# Tuning a minibinder against a thioredoxin domain

The surface this binder covers belongs to a thioredoxin domain-containing protein from Bacilli. It consists mostly of loops that display phenylalanine and arginine side chains, with smaller contributions from helices and a strand. The 69-residue minibinder meets it with two helices.

Target sequence: MRPTIELTSLQEAEAAIERDTILLLYLSKENCSVCHSLLPKVQEVMAAFPRIHFYHADVEQIKEMAGRFSIFTVPVLLLFVEGKEMLREARFVRINDLEEKLDKISTMYLAE

Starting binder: NAYDGMSREEKIAYGKSVLAAFEAIFDVLIAKYGQDENDDEALDKLSKVNDEIKKIMRVVFLEIQYLEQ

Computed backbone of the complex, before any changes:
Amino acid sequence: MRPTIELTSLQEAEAAIERDTILLLYLSKENCSVCHSLLPKVQEVMAAFPRIHFYHADVEQIKEMAGRFSIFTVPVLLLFVEGKEMLREARFVRINDLEEKLDKISTMYLAE
Amino acid sequence: NAYDGMSREEKIAYGKSVLAAFEAIFDVLIAKYGQDENDDEALDKLSKVNDEIKKIMRVVFLEIQYLEQ
């Protein structure tokens, strides 16, 4: 199970997007049962993708996140590849589909 | 209609209650039908419902943002 790196500001999120070749951003809030149940499933998937950087942000603590990333509900998963948003999933996420999409993107952009 | 007769503040509160209602309904559906990753039929139906609910919620959210500006 893979831990997240906590983001504490929009500036940290923007820096990660510019710095990291591929990152996955998990957006949630504290009073969100779906967020709490989905996160461990995503952490299990992310164990297979150590080269994808894995962040979490609380959108109630960082209120600018909603406007910047067009977040109208949580949880949201955002994948950025070389600064571009390539994947967006919200509320209900099929774990097998997520894993398949991450595998395709990882193969395409992290092949060495 | 009743919505058009609401004040700006009443419209905002109504919209927020609609968002909360959709979230609560969908949380129940996810809890009941979204827990077996091998039940492709149930997950397909839930994904389609999720897509439709998100479309409605997005429209309501944008209206709230417009009224709050």

At the start, the binder's second helix lies against target Phe72, Ala90, Phe92 and Arg94, while its first helix reaches Val34, Thr73, Arg91 and Phe92. Every structure here is predicted, and every binding outcome is inferred from those structures, not measured. Each step modifies the running best, which is initially the starting binder.

## Step 1: F26Q+E37A

The binder with F26Q+E37A is a predicted hit comparable to the running best. Binder Phe26 rests on target Phe92, whereas Gln26 lies against Arg91 and hydrogen-bonds to it. In the binder's loop, Ala37 gives up the glutamate's packing and hydrogen bond with target Ile95 and only grazes Asn96. Gains and losses may cancel, or both may be small. Neither change is kept.

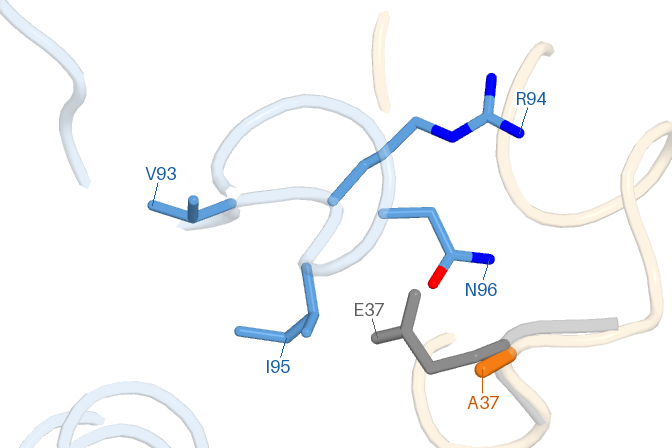
E37A, with the old side chain in gray, the new one in orange, and target residues including Ile95 and Asn96 in blue. These views use one predicted model apiece and draw its polar contacts as dashes; the description keeps to bonds found in a majority of the models.

## Step 2: K54L

The predicted grip of the K54L variant on the target tightens. In the second helix, both lysine and leucine contact target Phe72 and Ala90, but leucine probably suits this nonpolar patch because it brings no charge to bury. Elsewhere, binder Met57 gains contact with target Thr73, while binder Asp27 and Glu37 let go of target Val34 and Ile95, respectively. K54L is carried forward.

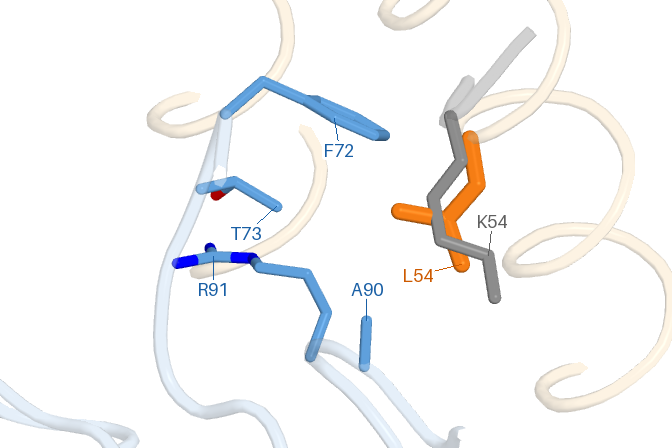
K54L beside target Phe72 and Ala90.

## Step 3: L54W

Next to the running best, the L54W variant is predicted to bind far worse. Tryptophan still touches target Phe72 and Ala90, and packing against target Val34 and Ile95 even returns elsewhere, so the contacts alone do not explain the drop. The bulky indole may fit poorly in a space that accommodates leucine.

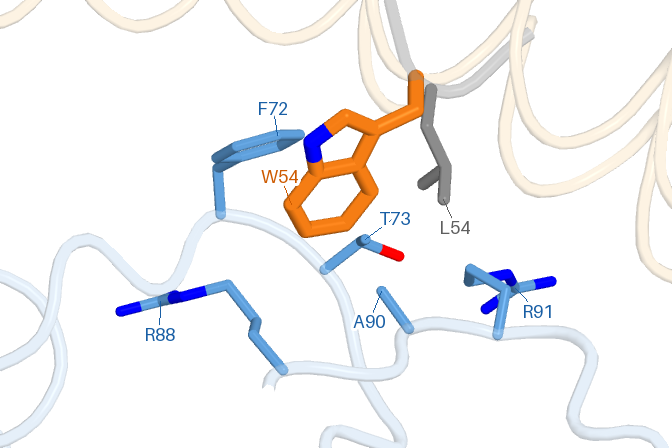
L54W with target Phe72, Arg88 and Ala90.

## Step 4: L54V

L54V gives a weaker predicted hit than the running best. Valine keeps the same target partners, Phe72 and Ala90, but it is shorter and branches closer to the backbone, so it may fill the space less fully. Together with tryptophan, this suggests that size and shape matter alongside hydrophobicity. Leu54 stays.

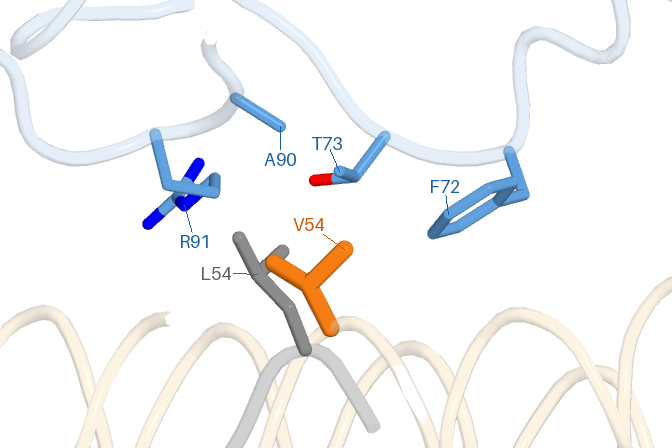
L54V near target Phe72 and Ala90.

## Step 5: D44N

With D44N, the modelled grip neither tightens nor loosens. Binder Asp44, in the second helix, forms a salt bridge with target Arg94, which the neutral asparagine only brushes. The bridge seems to add little, perhaps because water competes for both charges. The running best keeps Asp44.

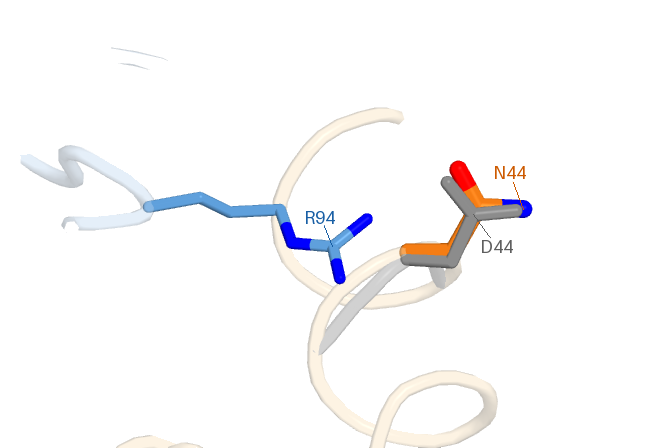
D44N opposite target Arg94.

## Step 6: E23G

Compared with the running best, the E23G variant is expected to bind worse. Binder Glu23, in the first helix, hydrogen-bonds to target Thr73 and leans on Arg91. Glycine retains only a backbone hydrogen bond with Arg91, although binder Asp27 regains target Val34. Losing the Thr73 bond is a plausible cause, as is glycine's tendency to destabilize helices. The change is dropped.

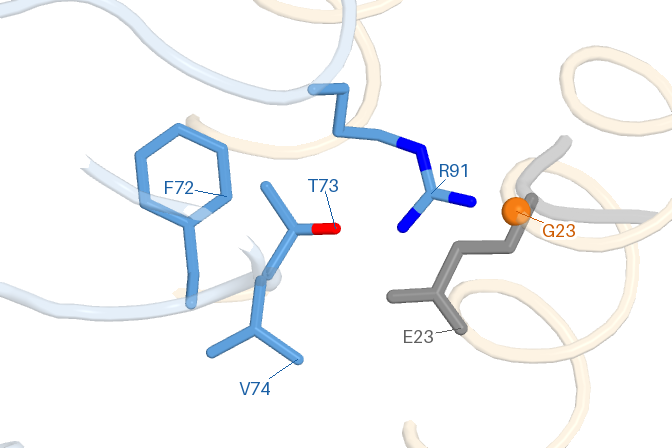
E23G beside target Thr73 and Arg91.

## Step 7: E23D

The binder with E23D is a stronger predicted hit than the running best. Aspartate preserves the hydrogen bond to target Thr73 and the backbone bond with Arg91, while shedding glutamate's packing against Arg91. Binder Ile30 now reaches that arginine, and binder Met57 leaves Thr73. The shorter side chain may hold its polar partner at a smaller cost in flexibility. E23D joins K54L.

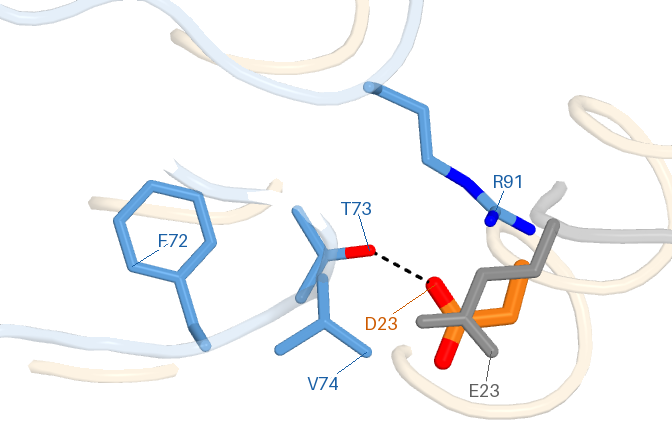
E23D with target Thr73 and Arg91.

## Step 8: F26H+Q65H

The computed grip of the F26H+Q65H variant is about unchanged. Binder Phe26 by now rests on target Arg91, and histidine keeps that contact while adding a hydrogen bond. Late in the second helix, His65 loses the glutamine's faint touch on target Gly67. Binder Glu37 gains a salt bridge to target Lys41, and binder Met57 returns to target Thr73. The added contacts bring no evident net benefit, and neither change is kept.

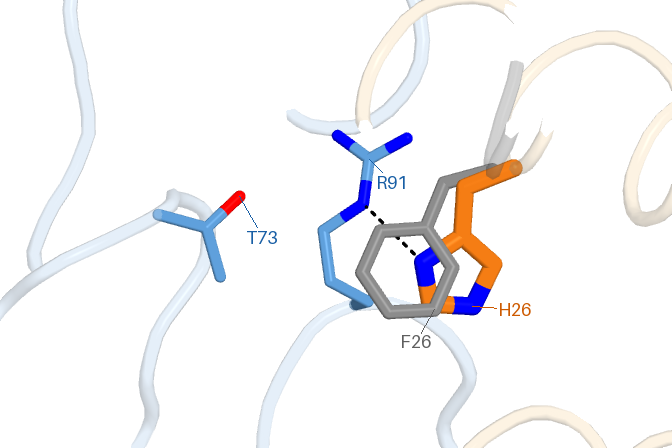
F26H near target Thr73 and Arg91.

## Step 9: F61T

Next to the running best, the F61T variant is predicted to bind much worse. Binder Phe61, in the second helix, spreads across target Ser70, Ile71 and Phe72, whereas threonine reaches only Phe72. Binder Ile30 also loses target Arg91. A small polar side chain probably cannot replace the broad face that the ring offers this loop, and Phe61 stays.

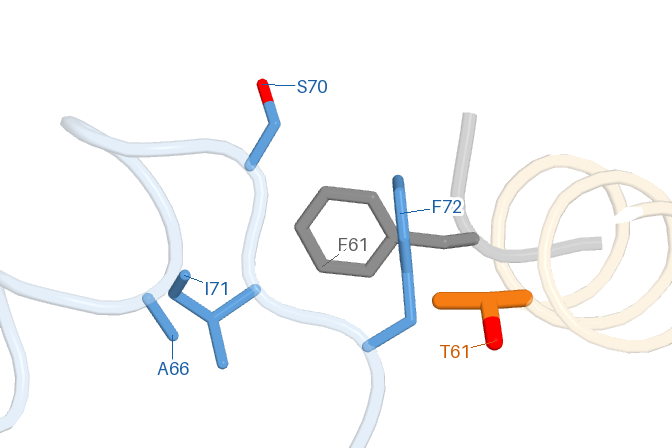
F61T at target Ser70, Ile71 and Phe72.

## Step 10: D40K

D40K makes a stronger predicted hit than the running best. Binder Asp40, early in the second helix, has a salt bridge to target Arg94. Lysine hardly touches that arginine, and binder Leu43 loses contact with it too. Trading an attractive pair for like charges would ordinarily look harmful, so these contacts do not explain the gain. D40K is carried forward.

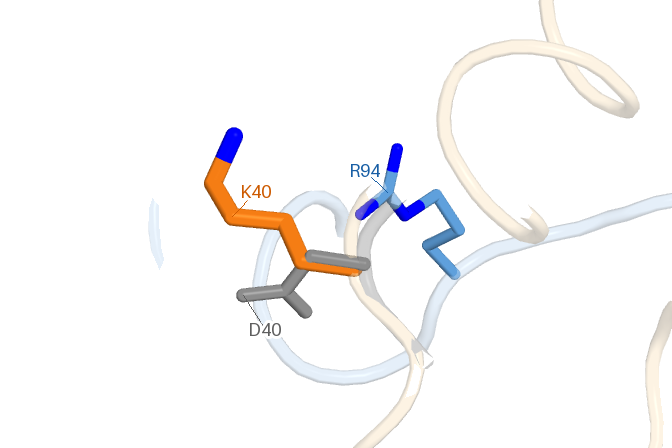
D40K opposite target Arg94.

## Step 11: Q65D

The modelled grip of the Q65D variant loosens. Binder Gln65 only skims target Gly67, and aspartate has no lasting target contact. So slight a contact hardly accounts for the result, though the new charge or aspartate's low helix propensity might contribute. Gln65 is retained.

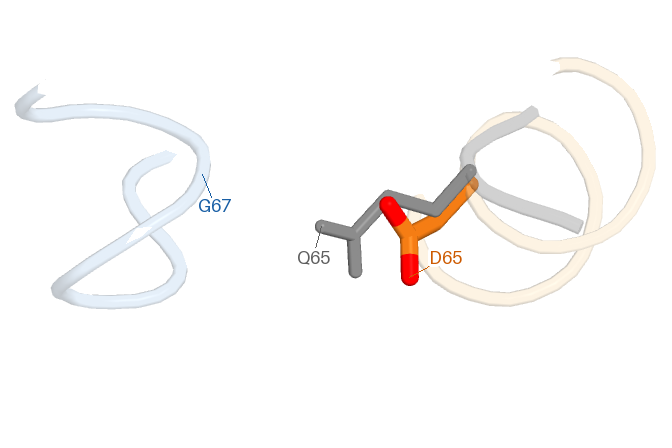
Q65D and target Gly67.

## Step 12: L19R+D23E

Against the running best, the L19R+D23E variant is expected to bind far worse. Binder position 19 grazes target Phe72 with either side chain. Glu23 keeps the aspartate's hydrogen bonds, adding a salt bridge to target Lys29 and packing against Arg91.

Elsewhere, binder Phe26 shifts from target Arg91 to Phe92, binder Phe61 loses target Ser70, and contacts with target Val34 and Lys41 appear. Step 7 makes the return to glutamate a suspect, but its share cannot be separated from that of Arg19. Both changes are dropped.

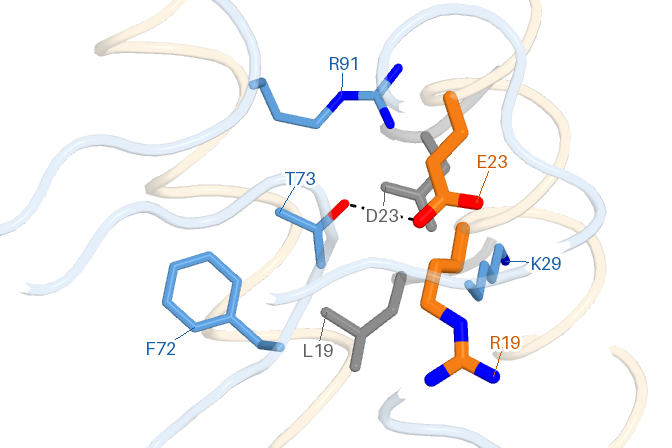
L19R+D23E with target Lys29, Phe72, Thr73 and Arg91.

## Step 13: F61S

The binder with F61S is a weaker predicted hit than the running best. Like threonine, serine keeps target Phe72 but loses Ser70 and Ile71, again suggesting that this loop needs broad coverage. The penalty is smaller than in step 9, although the running best differs between the two steps. Phe61 remains.

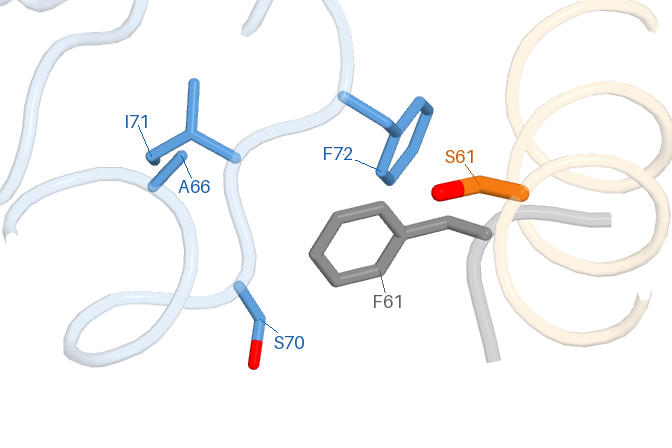
F61S at target Ser70, Ile71 and Phe72.

## Step 14: A21K+F26L

With A21K+F26L, the predicted grip tightens. Both positions lie in the binder's first helix. Neither alanine nor lysine at 21 makes a persistent target contact, and Leu26 rests on target Arg91 as phenylalanine does. Leucine might fit more comfortably, or lysine might act through the helix or overall charge, but the contacts do not show which change matters. Both are carried forward.

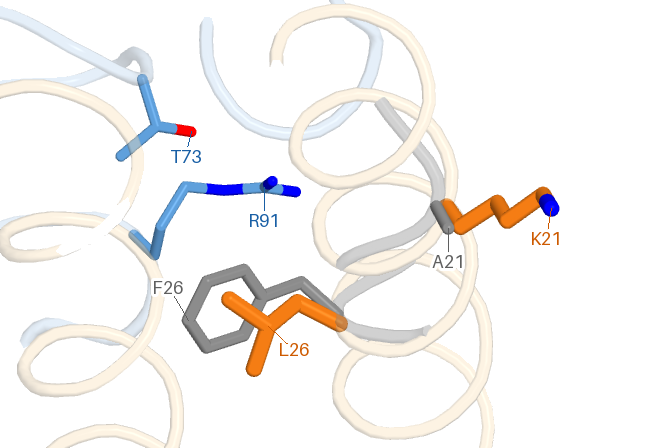
A21K+F26L with target Thr73 and Arg91.

## Step 15: F61Y

Next to the running best, the F61Y variant is predicted to bind about equally well. Tyrosine still covers target Ser70 and Phe72, loses Ile71, and hydrogen-bonds to the backbone of Ala66. Given the threonine and serine results, the large ring appears to be the useful feature, with no net gain from the hydroxyl. The running best keeps Phe61.

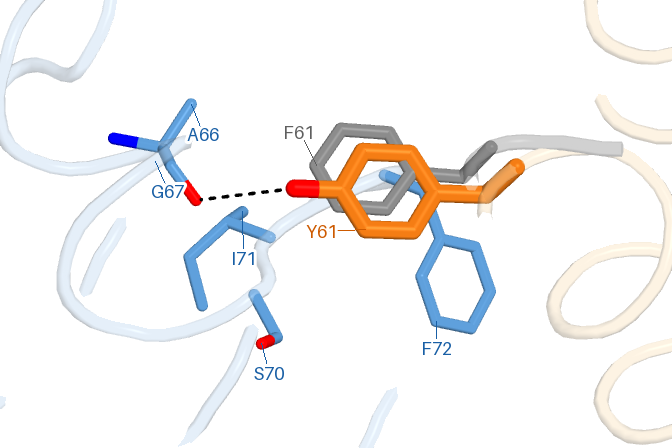
F61Y beside target Ala66, Ser70 and Phe72.

## Step 16: I30D

I30D yields a weaker predicted hit than the running best. Binder Ile30, in the first helix, nestles among target Val34, Arg91 and Phe92. Aspartate only brushes Val34 and Phe92, and binder Asp23 loses its backbone hydrogen bond with Arg91. A carboxylate is probably costly to strip of water in this largely nonpolar spot, even with an arginine nearby. Ile30 stays.

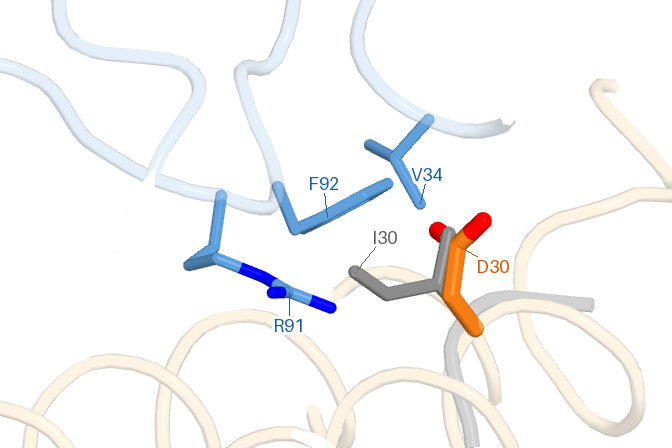
I30D among target Val34, Arg91 and Phe92.

## Step 17: N50A

The computed grip of the N50A variant loosens. Binder Asn50, in the second helix, hydrogen-bonds to the backbone of target Ala90 and lies against Phe92. Alanine loses the bond and scarcely reaches the ring. New contacts from binder Glu37 to target Lys41 and binder Leu54 to target Arg91 apparently fail to compensate. The amide likely helps anchor the helix to the target's strand, and Asn50 is retained.

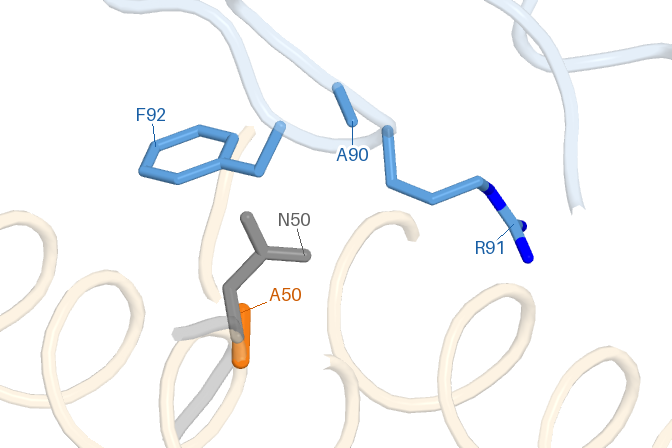
N50A beside target Ala90 and Phe92.

## The resulting binder

The overall best is the design from step 14, which carries A21K+E23D+F26L+D40K+K54L. It is predicted to bind far better than the start, and its interface is modelled with confidence.

Final sequence: NAYDGMSREEKIAYGKSVLAKFDAILDVLIAKYGQDENDKEALDKLSKVNDEILKIMRVVFLEIQYLEQ

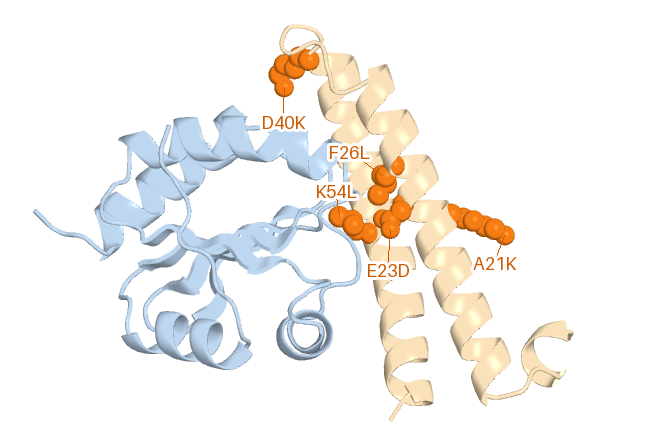
The final complex, with the target in pale blue, the binder in pale orange, and side chains that differ from the start as orange spheres.

## What this target wants from a binder

The predictions favor well-fitted nonpolar side chains around target Phe72 and Phe92. On the binder, that means leucine at 54 against target Ala90, phenylalanine or tyrosine at 61 over the Phe72 loop, and isoleucine at 30 beside target Val34 and Phe92. Binder Leu43, Leu46 and Ser47 also contact Phe92, and Met57 and Arg58 contact Phe72, though none of these is varied.

They also favor short polar anchors: binder Asp23 for target Thr73 and Arg91, and binder Asn50 for the backbone of target Ala90. Salt bridges to target Arg94 seem individually dispensable, since the binder tolerates asparagine at 44 and fares better with lysine at 40. Binder Lys21 and Leu26 are supported only as a pair.

The binder changes that the predictions advise against are tryptophan or valine at 54, small polar residues at 61, aspartate at 30 or 65, glycine at 23, alanine at 50, and the L19R+D23E pair. Extra contacts alone are a poor guide, since several variants gain them with no improvement in predicted binding.